Researcher: The target is a universal stress protein from Rhabdothermincola, possibly a single domain of it: MNRVIVGVDGSDGSRAALRWAASEAERWGAPLVAVWAWEFSPLIVATNAPTEIEELSQAVAQRLRETLVEELGEDGADRVEAHVVEGTPVRALLDQAGADDLIVVGSRGYGGFKGALLGSVSQQVVHYAPCPVTVVRAAGR

The starting nanobody, numbered sequentially like the target, is: DVQLQESGGGLVQAGGSLRLSCAASGSVDLILIRGWWRQAPGKEREFVARINYKGSTKLADSVKGRFTISIDSAENTLALQMNRLKPEDTAVYYCFAFNGRIYWGQGTQVTVSS

Predicted structure:
């Protein structure tokens, strides 16, 4: 196993996936890669200046860092290779992964709006991934 | 996970005022843009107003000077103050939020009688 690659979107499900991926990466002595994908819809592009779009991208990158620190601590977050990618979560994860990697995603999850991100994302990643995929269910209570 | 709930819609006479509210719950600390769109019967959904995480606002030309958009961050609520309402403002008003993806509320009906 070369790297552990986890999809993050700030939801409870993706945070559970992040914690599981970090534990797995540590167990194997493998690097952890976190990927946060986001999309500009036509509605957002139509109502914001290009400079405002760039500022939004920077805000997402900062939020990814904050999420890593919240879940893994400063030292844990410092060891993560973090990527913010414009595009769909599926494409971002598949473009990152090679055959010797492990992809980790949350299930349909608590965080997905209408379940779209985690439900359809996990399904498509499992279908198309070039490597093993772990689907992590958020701890329910 | 952002859930949005509008309130404050109703029937009002032309020249009157309404205040719409949109409560956000879930992962609200990631919301970068909030706003309002509206849809009149038989028409396409049209932009009304938005406010970004820096407090920068944009309003549609048709509502400038009459509508004001604001956020109460302590309550995680978005507000749309609508003054000097006209019959052409009659529509379902949808709250939206953006955190990399767009989320919509269910809509609240605003009806302005002549």
């Amino acid at each position: 196993m070369n790297r552990v690659i986890v999809g993050v979107d700030g939801s409870d499900g993706s945070r559970a996936a992040l914690r599981w991926a970090a534990s797995e990466a540590e167990r194997w002595g493998a690097p952890l890669v976190a990927v946060w994908a986001w999309e500009f819809s036509p509605l957002i592009v139509a109502t914001n200046a290009p400079t405002e779009i760039e500022e939004l991208s920077q805000a997402v990158a900062q939020r990814l860092r904050e999420t890593l620190v919240e879940e893994l601590g400063e030292d844990g977050a410092d060891r993560v290779e973090a990527h913010v990618v414009e595009g769909t979560p599926v494409r971002a994860l598949l473009d990152q992964a090679g055959a010797d990697d492990l992809i980790v995603v949350g299930s349909r999850g608590y965080g997905g709006f209408k379940g779209a991100l985690l439900g359809s994302v996990s399904q498509q990643v499992v279908h198309y991934a070039p490597c093993p995929v772990t689907v992590v269910r958020a701890a329910g209570r | 996970d952002v859930q949005l709930q509008e309130s404050g819609g109703g029937l009002v006479q032309a020249g009157g005022s309404l205040r719409l509210s949109c409560a956000a719950s879930g992962s609200v600390d990631l919301i970068l843009i909030r706003g309002w769109w509206r849809q009149a019967p038989g028409k396409e959904r049209e932009f009304v107003a938005r406010i970004n995480y820096k407090g920068s606002t944009k309003l549609a030309d048709s509502v400038k000077g009459r509508f004001t958009i604001s956020i109460d961050s302590a309550e995680n609520t978005l507000a749309l103050q609508m003054n000097r309402l006209k019959p052409e403002d009659t529509a379902v008003y949808y709250c939206f939020a953006f955190n990399g993806r767009i989320y919509w509320g269910q809509g609240t009906q605003v009806t302005v009688s002549s």

All structures and binding effects here are inferred by computation, not measured.

The first trial is F98->I, in the binder's CDR3. What does the phenylalanine touch, and how does the change fare?

Modeller: It rests against target W38, F40 and I44. Predicted binding is reduced, and the binder has no reliable placement. Isoleucine probably cannot cover this aromatic patch as a ring does.

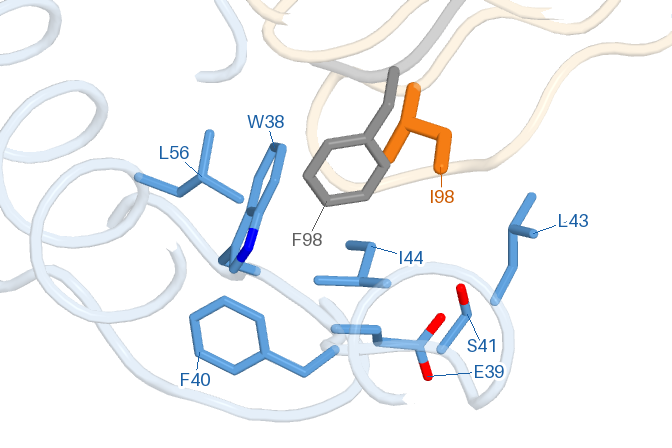
F98->I beside target W38, F40 and I44, with the old side chain gray, the new one orange and target residues blue. Here and below, any dashes link polar atoms that lie close in one sampled model; the description keeps to bonds found in a majority of the models.

Researcher: What about Y103->W in the same loop?

Modeller: Y103 has no consistent contact with the target, and predicted binding is essentially unchanged. Tryptophan finds no lasting partner either.

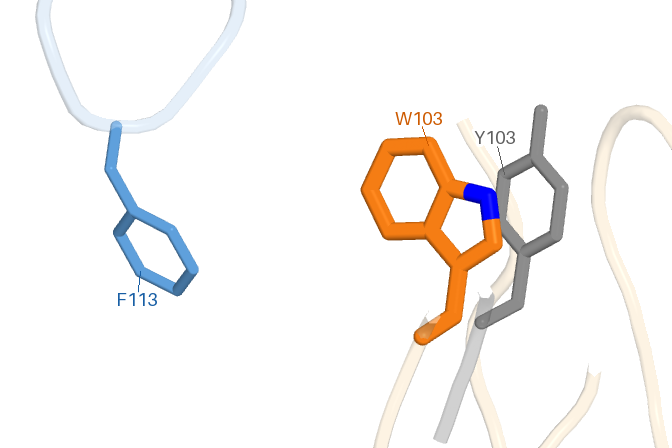
Y103->W, shown with target F113.

Researcher: And F98->M, against target W38, F40 and I44?

Modeller: That is a predicted loss, with the binding arrangement uncertain. Methionine is hydrophobic and flexible, so the flat ring may be what matters.

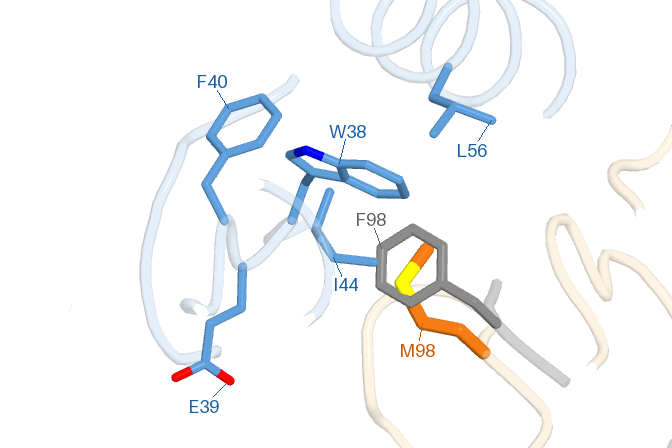
F98->M with target W38, F40 and I44.

Researcher: In CDR2, what happens with K54->L?

Modeller: The lysine forms a salt bridge with target E55. Predicted binding is weaker, and no clear placement emerges. Losing the positive charge beside that glutamate may contribute.

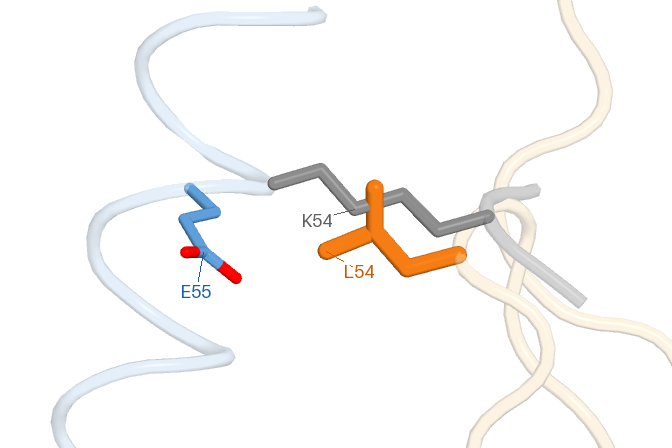
K54->L near target E55.

Researcher: Next door is Y53->S.

Modeller: Y53 lies against target L56 and A59 and hydrogen-bonds to the backbone of E55. The variant is predicted to bind worse, without a dependable pose. Serine is probably too small to cover that helix face.

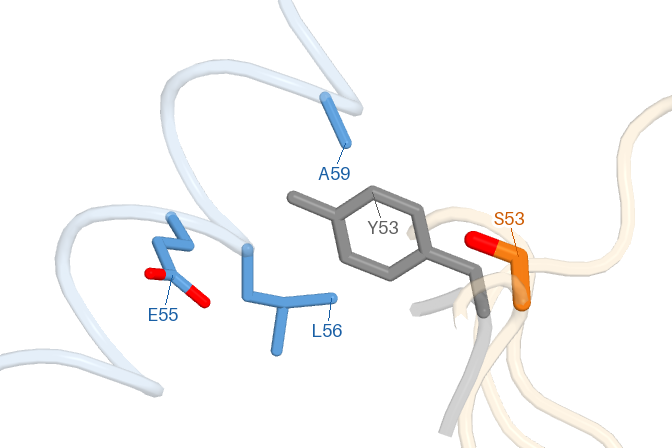
Y53->S beside target E55, L56 and A59.

Researcher: How does F98->R do at the patch of target W38, F40 and I44?

Modeller: The predicted loss is large, and the pose is unresolved. Burying a charge among nonpolar side chains likely adds to the cost of losing the ring.

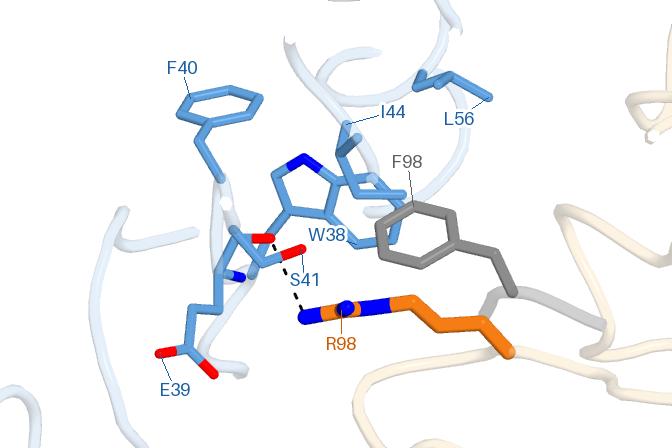
F98->R with target W38, F40 and I44.

Researcher: What about R50->N/Y103->V together?

Modeller: R50 bridges to target E52 and hydrogen-bonds to the backbone of T47, while Y103 has no stable partner. Predicted binding is about the same, so the starting design remains the baseline. N50 only grazes T47, and V103 stays uninvolved. Binder Y53 loses its hydrogen bond and F98 its contact with target F40, but binder K58 now pairs with E52, perhaps compensating.

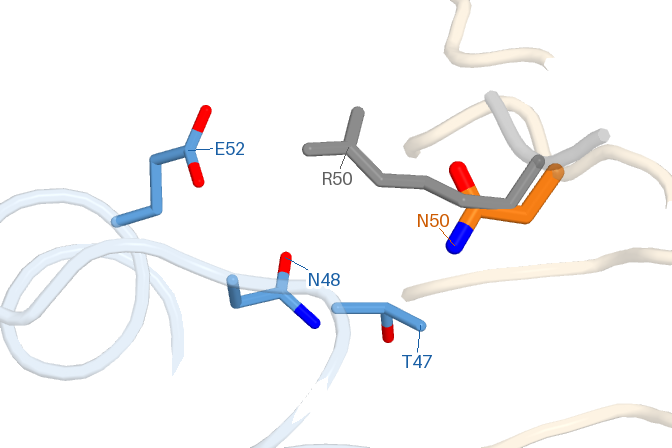
R50->N near target T47, N48 and E52.

Researcher: In CDR1, the next trial is S27->Y/L32->V.

Modeller: S27 has no regular contact, whereas L32 sits against target W38 and L56. Predicted binding is much weaker, with no trustworthy placement. Valine may fall short of those residues, or tyrosine may crowd the loop; the pair cannot tell us which.

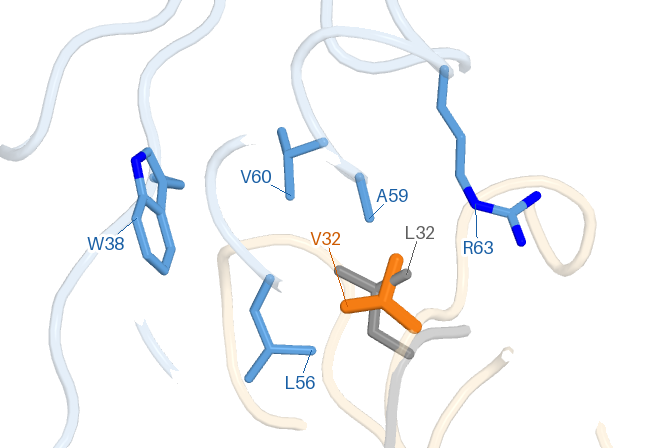
L32->V with target W38, L56 and V60.

Researcher: And N99->Y, back in CDR3?

Modeller: N99 makes no lasting contact. Predicted binding is improved, and this becomes the baseline. The tyrosine lies against target W38 and Y110 and hydrogen-bonds to Y110. That added aromatic contact seems to outweigh the loss of binder Y53's hydrogen bond to target E55.

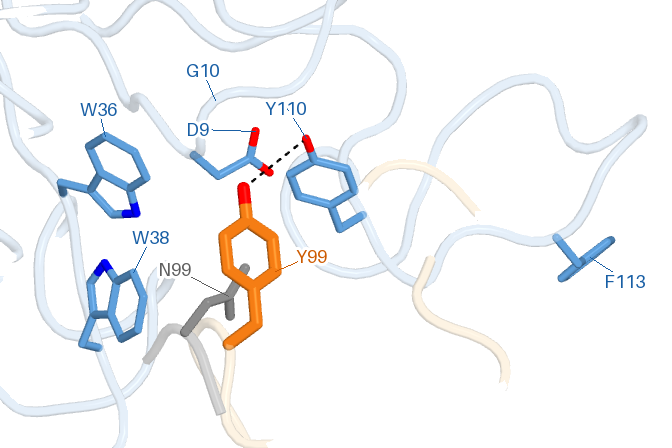
N99->Y with target D9, W38 and Y110.

Researcher: With Y99 in place, what does Y53->V/F96->S do?

Modeller: Y53 covers target L56 and A59, and F96 just brushes I44. The pair is expected to hurt badly, leaving the pose uncertain. Both changes remove rings that could support the interface or the nanobody's own loops, and their effects cannot be separated.

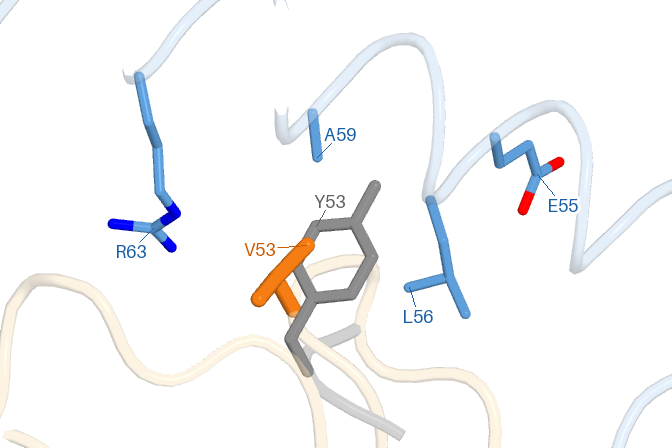
Y53->V beside target L56 and A59.

Researcher: What about L30->F in CDR1?

Modeller: In the baseline, L30 makes only glancing contact with target W38, A59 and R63. The change gives a predicted gain and is carried forward. F30 settles against A59 and R63, and binder L32 now reaches target V60. The broader ring probably fills space that leucine leaves open.

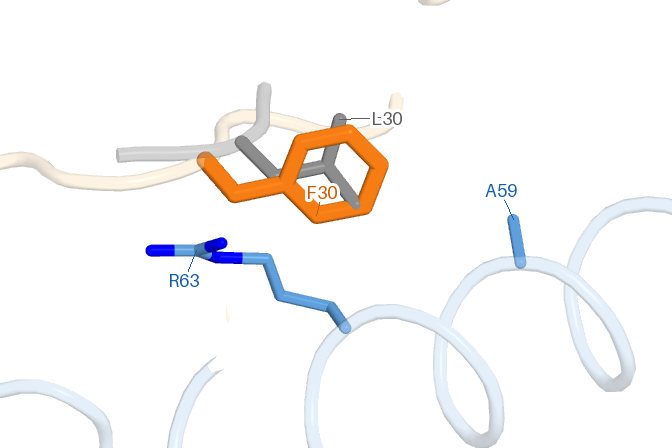
L30->F against target A59 and R63.

Researcher: Its neighbour is next, with D29->G.

Modeller: D29 forms salt bridges with target R15 and R63. Predicted binding is reduced. Glycine merely skims target G10, and the lost charge pairing is the likely cause, perhaps along with a looser loop.

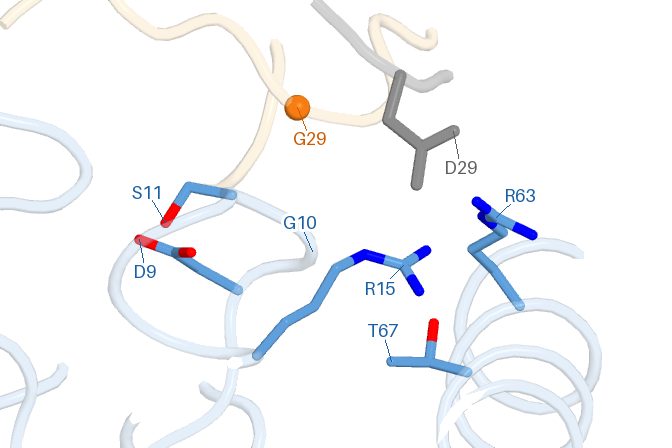
D29->G near target G10, R15 and R63.

Researcher: How does K54->P compare with the baseline?

Modeller: Here K54 only lightly touches target E55. The variant is predicted to bind worse. Proline has no stable contact, and binder N52 gains contacts with target N48 and L56. Meanwhile binder Y53 leaves L56, and binder G100 and R101 lose their hold on target E39. Like leucine, proline removes the charge, and it may also distort CDR2.

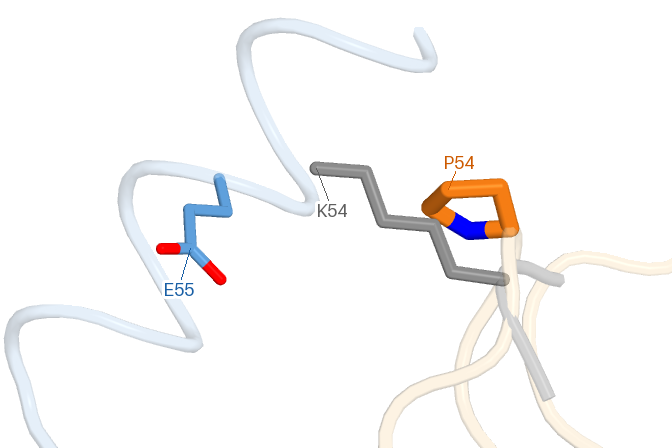
K54->P near target E55.

Researcher: What happens with F30->Y/L32->F?

Modeller: F30 rests on target A59 and R63, and L32 on W38, L56 and V60. The result is a predicted loss. Y30 keeps only a faint contact with R63, while F32 spreads onto A59 and R63. Binder F98 gains target L56, but binder I33 and Y53 lose it, which suggests crowding.

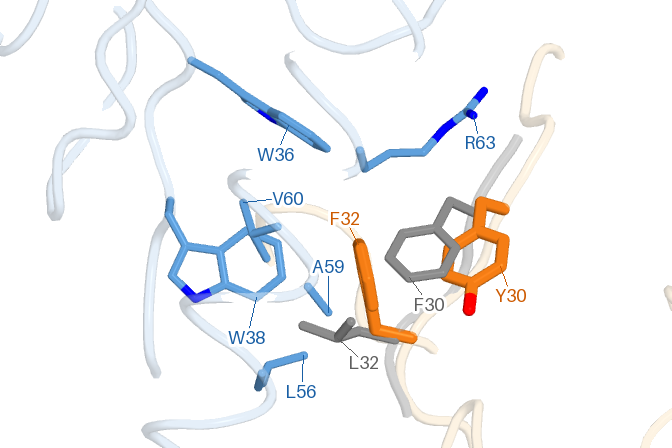
F30->Y/L32->F with target W38, L56, A59 and R63.

Researcher: And L32->F alone, against target W38, L56 and V60?

Modeller: Predicted binding is again weaker than the baseline's, so this change suffices for a loss. F32 spreads as before, and binder I33 and Y53 again lose target L56, although binder F98 gains it and I102 reaches target S41. The ring touches more residues but apparently displaces its neighbours.

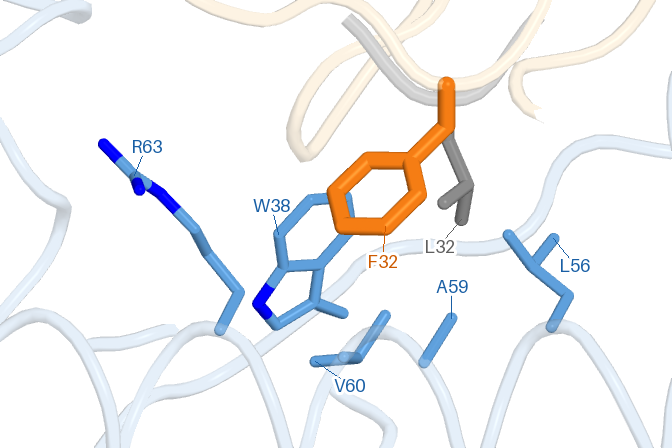
L32->F with target W38, L56, V60 and R63.

Researcher: What about I102->F in CDR3?

Modeller: I102 nestles against target L43 and I44. Predicted binding is sharply reduced, and the binder's position becomes unclear. A rigid ring may be too bulky for this spot.

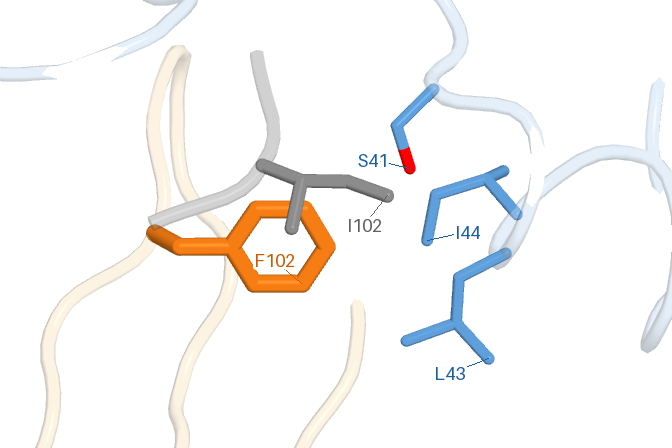
I102->F beside target L43 and I44.

Researcher: How does S27->Q/I33->L fare?

Modeller: S27 now grazes target S11, D12 and Y110, and I33 contacts I44 and L56. Predicted binding is stronger, and both changes join the baseline. Q27 hydrogen-bonds to the backbone of target D9 and lies against S11, while L33 keeps isoleucine's partners. Binder W37 and K58 gain contact with target T47, as R50 loses its hydrogen bond there. Glutamine's reach or leucine's shape could be responsible, but neither is tested alone.

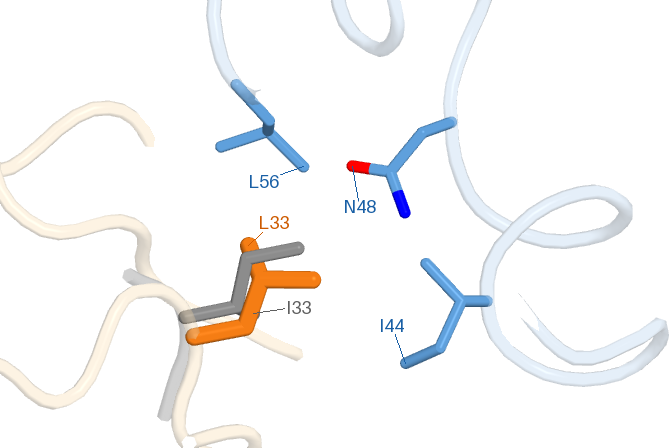
I33->L with target I44, N48 and L56.

Researcher: Which design is best overall?

Modeller: The one carrying S27->Q/L30->F/I33->L/N99->Y, which has a confidently modelled interface and is predicted to bind far better than the start: DVQLQESGGGLVQAGGSLRLSCAASGQVDFILLRGWWRQAPGKEREFVARINYKGSTKLADSVKGRFTISIDSAENTLALQMNRLKPEDTAVYYCFAFYGRIYWGQGTQVTVSS

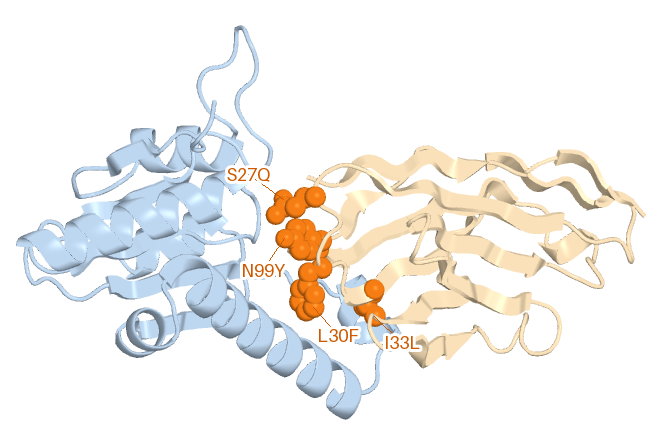
The final complex, with the target pale blue, the binder pale orange and side chains that differ from the start as orange spheres.

Researcher: So what does this target want from a binder?

Modeller: The predictions favor close-fitting hydrophobic cover of target W38, F40, L43, I44, L56 and A59. On the binder, that means aromatic rings at F30, Y53, F98 and Y99, and medium aliphatic side chains at L32, L33 and I102. Framework W37, F47 and W104 complete the cover over target L43 and T47.

Around that core, they favor an acidic binder D29 facing target R63, and keeping lysine at binder position 54. Binder Q27 and Y99 hydrogen-bond to the backbone of target D9 in the final model, though glutamine's benefit is seen only alongside L33. Binder position 103 appears tolerant, as does 50 in the one paired trial.

On the binder, the predictions argue against losing the ring at 98, especially to a charge, shrinking Y53, removing the charge at 29 or 54, and putting phenylalanine at 32 or 102. Extra bulk is expected to help where contact is loose or absent, as at 30 and 99, and to hurt where the fit already seems snug.